# Substitutions in a nanobody modelled against a Providencia DUF3850 domain-containing protein

The target is a DUF3850 domain-containing protein from Providencia, possibly one domain of it.

Target sequence: MAKHLLKIKPEYFEKILRKEKRAEFRHNDRNFLCTDILILQEIKLTCGSRQGGEYTGREITCVITDVTKVNDVYAELAHLPEFVMLSFLVVERRL

Starting nanobody (VHH), numbered sequentially: EVQLVESGGGLVQAGGSLRLSCAASGSIFRIIATRWYRQAPGKQRELVASIFFNGYRKYVDSVKGRFTISRDNAENTLYLQMNSLKPEDTAVYYCWDLYYSKDLYEYWGQGTQVTVSS

The two are predicted to dock like this:
């Protein structure tokens, strides 16, 4: 089981809390596997202080239930960098 | 602490069935997911089946339709029903549990041998 720390903007963080959003669309830049853990760390963009923004301290912990590779569904996109849809269940929230 | 103990392995002829059990004991926390893995001699440990806390189940393609994972939450016991066994199913089978209590904790069983003769 691997843990993946991912940054998430406040808008999408809130959608997960409201149970409106149940998957993450990400660049396939690492080996995401079923039963791996996503730790979604809320990051708020701040003007003028730093380029990457600031962590709010809020986190959502999720377990990956499915990994869908976009290129397996849309073979015509195989010439582009690969993206994945990470379906998950929320395990815990730190607000 | 949690201890996992597998049982139900043995020698069986091809086409036969076995039911593996994995009993969890000790300080049982919130279960997130449980799995069966197997390791054949000279090979890497591989995933066989998973069950998540909401009852969702997943299997590797090679065992779909033959194996069934289930869990008795009252007894904290994980099962693997293995039907239509093949010689390539021969391996040591391990259970694996993922718990949450302030943090994530994973535990492994000791393994039980399954041998399928042709």

All structures and outcomes described here are computed predictions, and none has been measured.

(1) R30→Y + R35→K scores far below the starting sequence, which is the initial working design. Originally, binder R30 in CDR1 hydrogen-bonds to the backbone of target V91 and forms a salt bridge with E92. Binder R35, also in CDR1, hydrogen-bonds to target T35 and the C34 backbone. The variant has no reliable placement on the target, and the two substitutions cannot be judged separately.

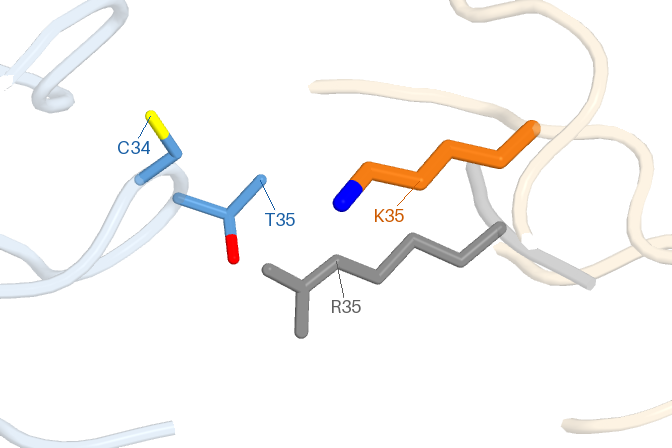
R35→K near target C34 and T35, with the old side chain in gray, the new one in orange and target residues in blue. Throughout, dashed lines are the polar contacts of just the one model drawn; the description keeps to bonds found in a majority of the models.

(2) With F53→L + L104→R, the modelled interaction gets much weaker. Binder F53 in CDR2 rests on target L89, and binder L104 in CDR3 on target I37. Both are hydrophobic pairings, which a smaller side chain or an added charge could disturb. The model finds no dependable binding mode, so the cause remains open.

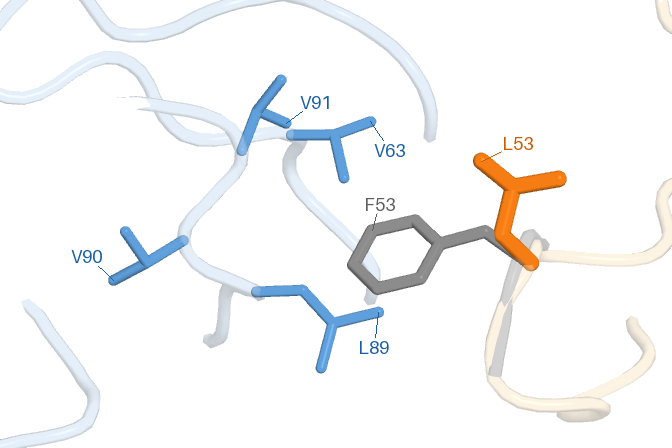
F53→L near target V63, L89, V90 and V91, with the variant overlaid on the earlier design's pose.

(3) R30→K gives lower predicted affinity than the working design. Lysine keeps the hydrogen bond to the target V91 backbone but loses the salt bridge with target E92. The charge is unchanged, so the likely difference is that arginine's broad guanidinium group can engage both partners at once.

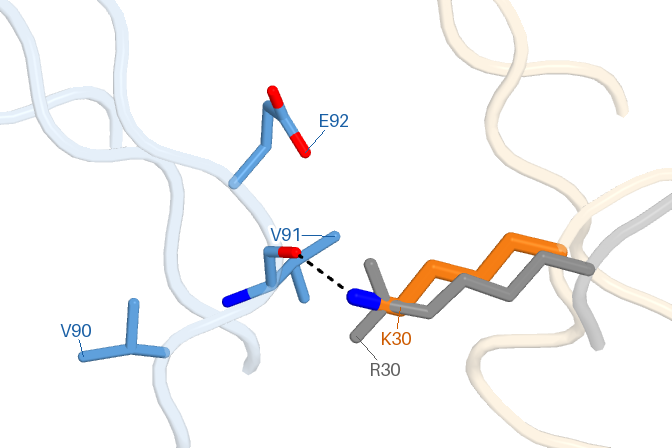
R30→K near target V90, V91 and E92.

(4) F29→R scores below the working design. Neither side chain at this CDR1 position makes lasting contact with the target, and the only change at the interface is that binder L104 now also touches target M1. The contacts do not explain the decline.

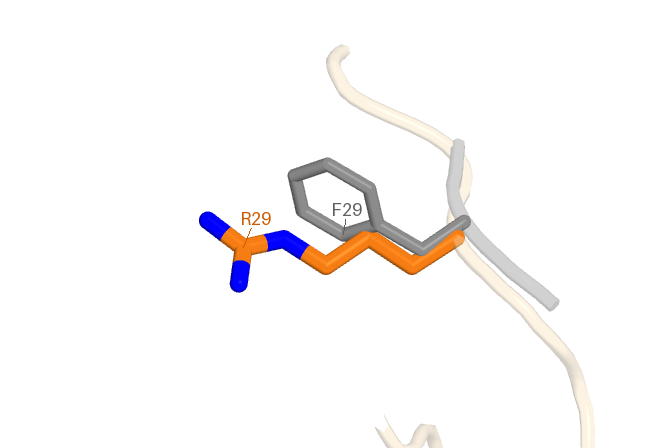
F29→R, with no target residue close enough to be drawn.

(5) Predicted affinity is much lower for L98→A + Y100→R. In the binder's CDR3, L98 grazes target M1 and I37, while Y100 lies against target V91 and E92. Arginine might seem a natural partner for that glutamate, but the variant yields no trustworthy pose. Loss of nonpolar surface at either position could be responsible.

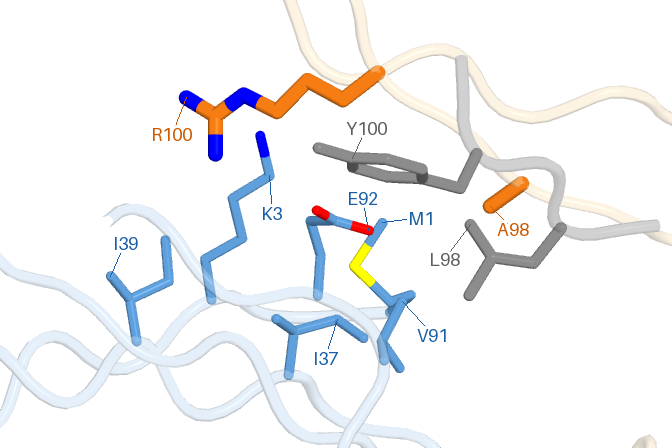
L98→A + Y100→R near target M1, K3, I37, I39, V91 and E92, overlaid on the earlier design's pose.

(6) R30→Y alone scores far below the working design. A rigid, neutral ring replaces the arginine that reaches target E92 and the V91 backbone, and the binder no longer docks convincingly. This substitution is enough to account for variant 1, leaving the effect of R35→K unknown.

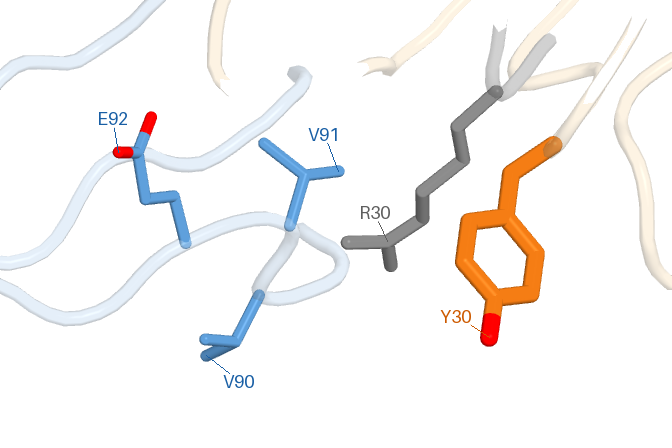
R30→Y near target V90, V91 and E92.

(7) R30→L makes the modelled interaction much weaker, again without a well-defined pose. A leucine side chain can neither donate a hydrogen bond to target V91 nor pair with E92. Since lysine costs less than tyrosine or leucine, binder position 30 appears to favor a long, flexible, positively charged side chain.

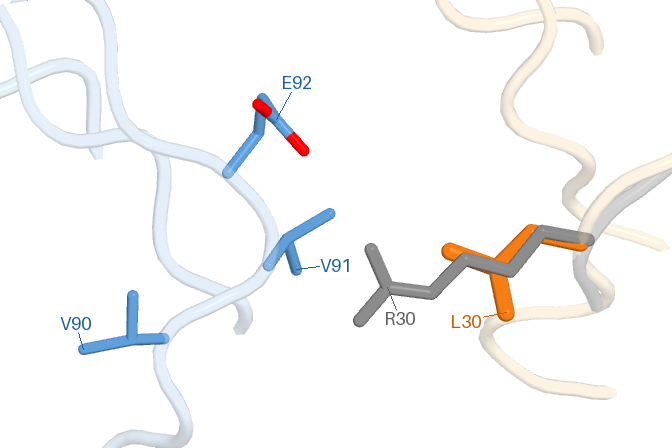
R30→L near target V90, V91 and E92, overlaid on the earlier design's pose.

(8) For S50→K + Y100→T, predicted affinity is far lower. Binder S50 in CDR2 only brushes target T35, and a long lysine may crowd that spot. Threonine at binder position 100 offers much less surface to target V91 and E92 than tyrosine does. With no settled pose, neither explanation can be singled out.

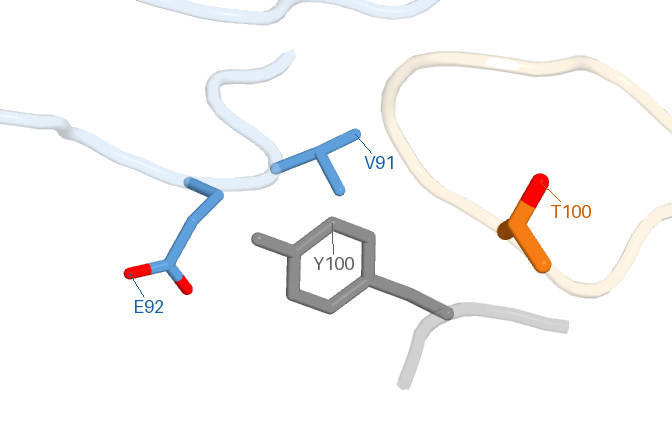
Y100→T near target V91 and E92, overlaid on the earlier design's pose.

(9) F29→R + Y100→L scores above the working design and replaces it. Binder R29 still makes no lasting target contact. Binder L100 rests on target E92 but gives up tyrosine's contact with V91, and binder R30 loses its salt bridge with E92. Because F29→R alone is unfavorable, the gain probably comes from leucine, at least alongside R29. The thinner set of contacts does not explain it, but does show that the salt bridge is dispensable in this setting.

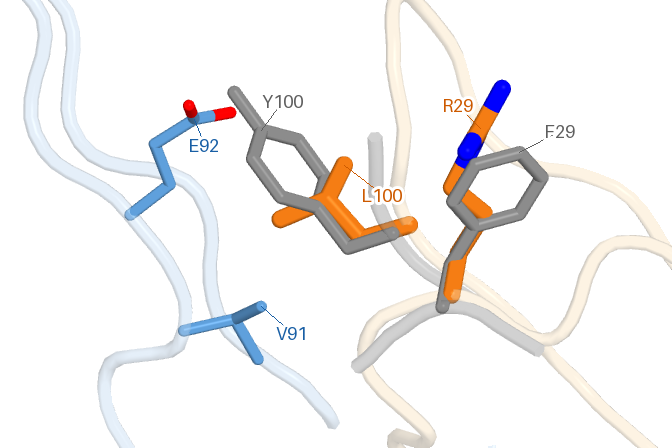
F29→R + Y100→L, with target V91 and E92 drawn.

(10) I32→L + W96→M scores far below the new working design. Binder I32 in CDR1 sits against target V63 and V91, and binder W96 in CDR3 against target M1. Both replacements are hydrophobic, but leucine changes the branching and methionine removes a broad, rigid ring. The resulting complex is too uncertain for its contacts to be read.

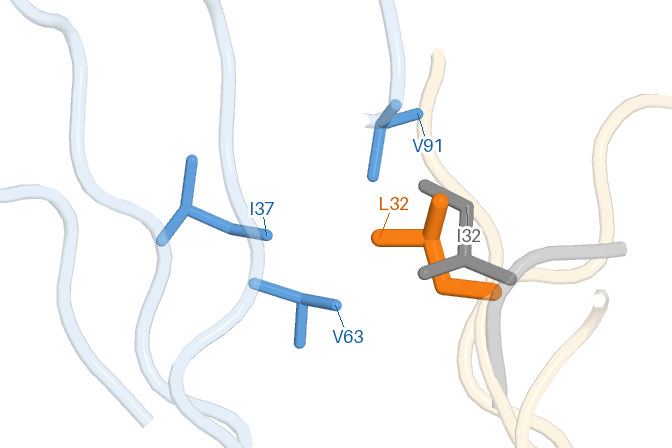
I32→L near target I37, V63 and V91.

(11) With I32→L alone, the modelled interaction is again much weaker and no reliable pose emerges. This suffices to explain variant 10 without implicating W96→M. Isoleucine branches at the β-carbon and leucine one carbon farther out, so the surface formed by target V63 and V91 seems sensitive to shape as well as hydrophobicity.

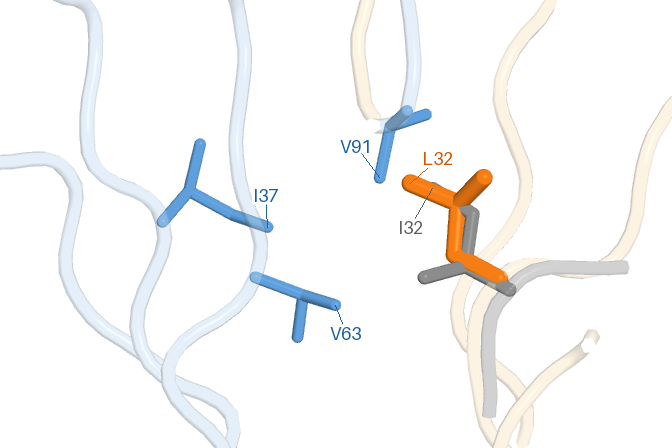
I32→L as a single substitution, near target I37, V63 and V91.

(12) L104→I gives much higher predicted affinity and is carried into the working design. Leucine at this CDR3 position lies against target K3 and I37, whereas isoleucine keeps I37 and exchanges K3 for M1. Its branching plausibly fits this nonpolar pair better, with methionine a more fully hydrophobic neighbor than lysine.

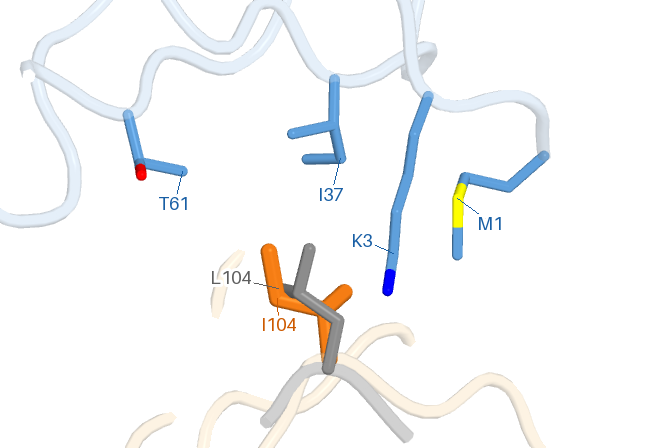
L104→I near target M1, K3, I37 and T61.

(13) R30→K + I32→V scores about level with the working design and is not adopted. Binder K30 keeps the hydrogen bond to the target V91 backbone and also leans on that residue, as binder F53 now does. Binder V32 preserves the contacts with target V63 and V91, consistent with a preference for β-branching. Lysine may cost less than in variant 3 because R30 has already lost its salt bridge, although the two substitutions could also offset each other.

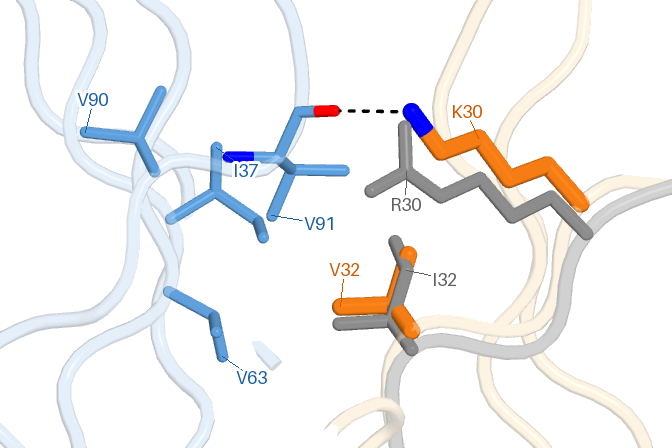
R30→K + I32→V near target I37, V63, V90 and V91.

(14) Under I32→L + I104→Y, the modelled interaction gets weaker. Binder L32 touches target V91 but not V63. Binder Y104 retains target M1 and I37 and adds a hydrogen bond to E92. Elsewhere, binder R35 loses its hydrogen bonds to target T35 and the C34 backbone, and binder L100 leaves target E92. The new bond evidently does not make up for these losses. L32 is suspect given variant 11, although a pose survives here and tyrosine's own effect is unresolved.

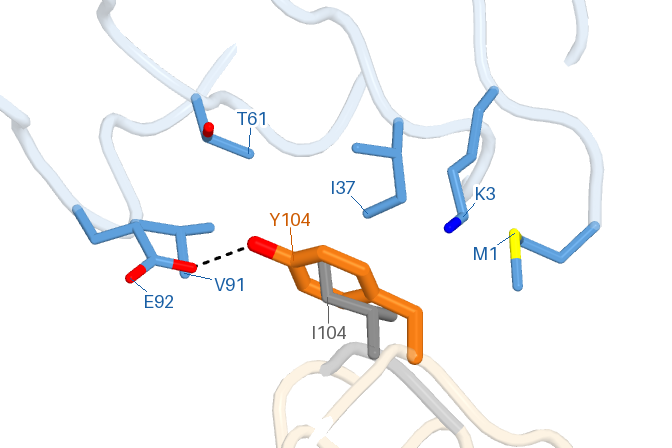
I104→Y near target M1, K3, I37, T61, V91 and E92.

(15) N54→F + Y56→H scores far below the working design. In the binder's CDR2, N54 lies against target L89 and Y56 against target T65. Phenylalanine could suit a leucine neighbor but may be too bulky for this loop, while histidine offers a smaller, more polar ring than tyrosine. The variant cannot be placed with confidence, and either substitution may be the cause.

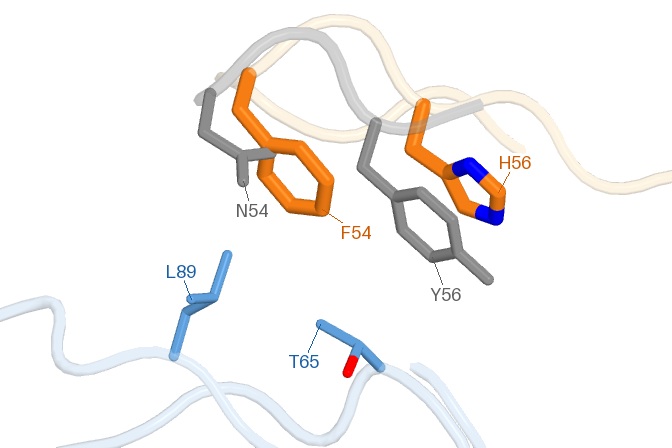
N54→F + Y56→H near target T65 and L89.

(16) Predicted affinity is much lower with E106→D. Binder E106 in CDR3 hydrogen-bonds to the backbone of target M1, and the aspartate variant has no dependable pose. Aspartate has the same charge but is one methylene shorter, which suggests that reach matters here.

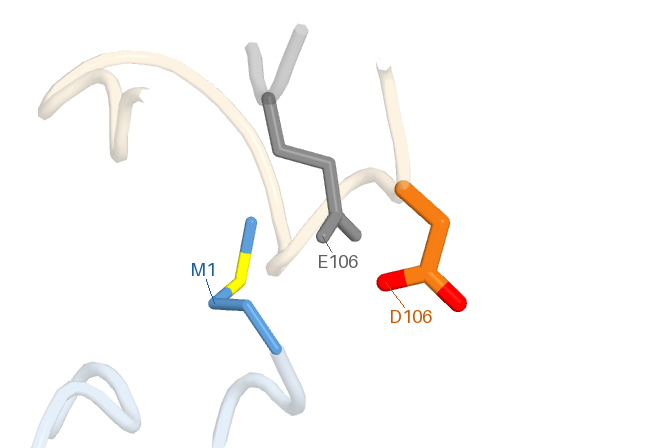
E106→D near target M1, overlaid on the earlier design's pose.

(17) F52→V leaves the modelled interaction much weaker. The ring of binder F52 in CDR2 spans target C34, T35, V63, T65 and L89, whereas valine reaches only T65. Neighboring contacts shift: binder R35 and K58 lose their backbone hydrogen bonds to target C34 and T65, respectively, and binder W96 leaves target T35. New contacts, from binder A33 to target T35, binder K58 to target C34 and binder R35 to target D36 (a salt bridge), do not compensate. The large ring probably anchors the surrounding interface.

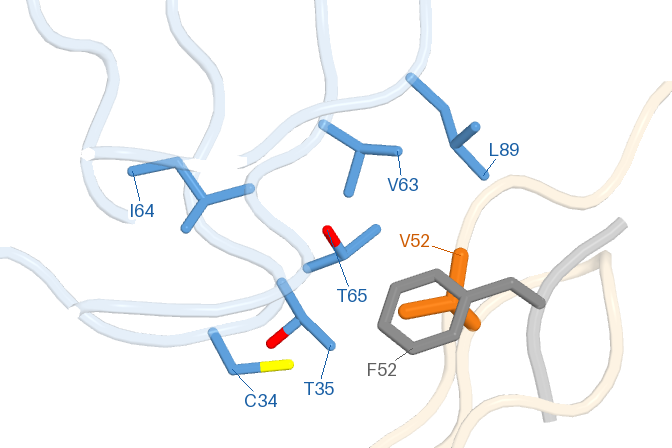
F52→V near target C34, T35, V63, I64, T65 and L89.

(18) E106→Y scores below the working design. Tyrosine rests against target M1 in place of glutamate's backbone hydrogen bond, and binder R35 loses its bond to the target C34 backbone. The decline is smaller than with aspartate, perhaps because tyrosine is long enough to keep some contact with M1.

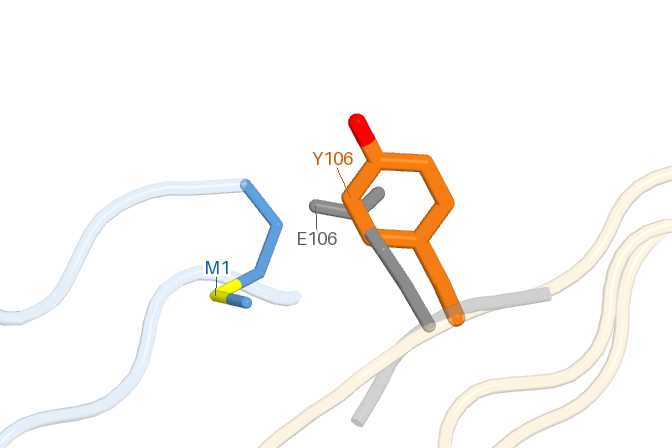
E106→Y near target M1.

(19) T34→S + K102→P leaves predicted affinity essentially unchanged, and the working design stands. Binder positions 34 in CDR1 and 102 in CDR3 make no persistent target contact before or after substitution, which may be why the pair is tolerated.

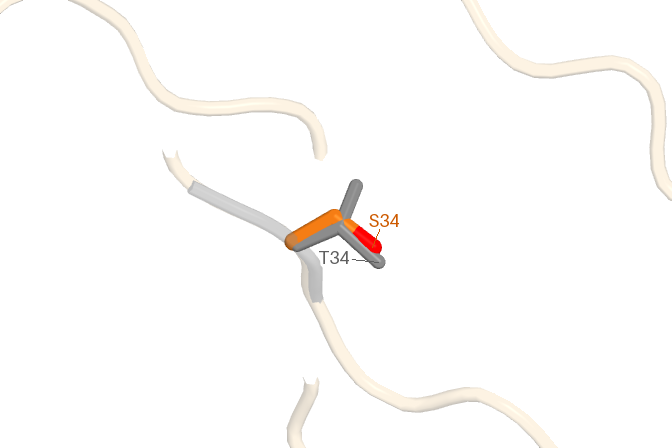
T34→S, with no target residue close enough to be drawn.

The best design overall is variant 12, which carries F29→R + Y100→L + L104→I. It scores far above the starting nanobody, and its interface is predicted with confidence.

Final sequence: EVQLVESGGGLVQAGGSLRLSCAASGSIRRIIATRWYRQAPGKQRELVASIFFNGYRKYVDSVKGRFTISRDNAENTLYLQMNSLKPEDTAVYYCWDLYLSKDIYEYWGQGTQVTVSS

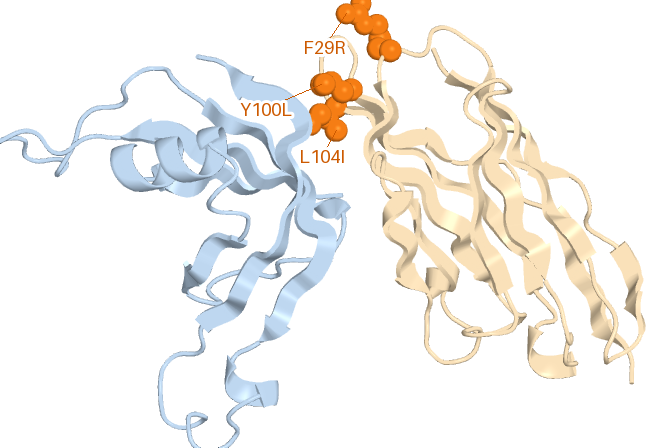
The whole final complex, with the target in pale blue, the binder in pale orange and side chains that differ from the start as orange spheres.

The predictions favor a binder that covers the target's strands with closely fitted hydrophobic side chains. A large aromatic at binder position 52 spans target C34, T35, V63, T65 and L89. A β-branched residue at binder position 32 suits target V63 and V91, and isoleucine at 104 suits target M1 and I37. Leucine at binder position 100, against target E92, is preferred to tyrosine when R29 is present. Binder F53, N54, Y56, W96 and L98 complete the packing, but none is varied alone.

Among polar contacts, the models favor a long, positive side chain at binder position 30 for the target V91 backbone, and glutamate at 106 for the target M1 backbone. The final design also retains the hydrogen bonds of binder R35 to target C34 and T35, and the salt bridges from binder K58 to target D66 and binder D103 to target K3, though their individual contributions are untested.

The predictions disfavor tyrosine or leucine at binder position 30, leucine at 32, shrinking the ring at 52 to valine, and aspartate or tyrosine at 106. Keeping the charge or hydrophobicity of a residue is not enough on this target, where branching and reach appear to matter as well.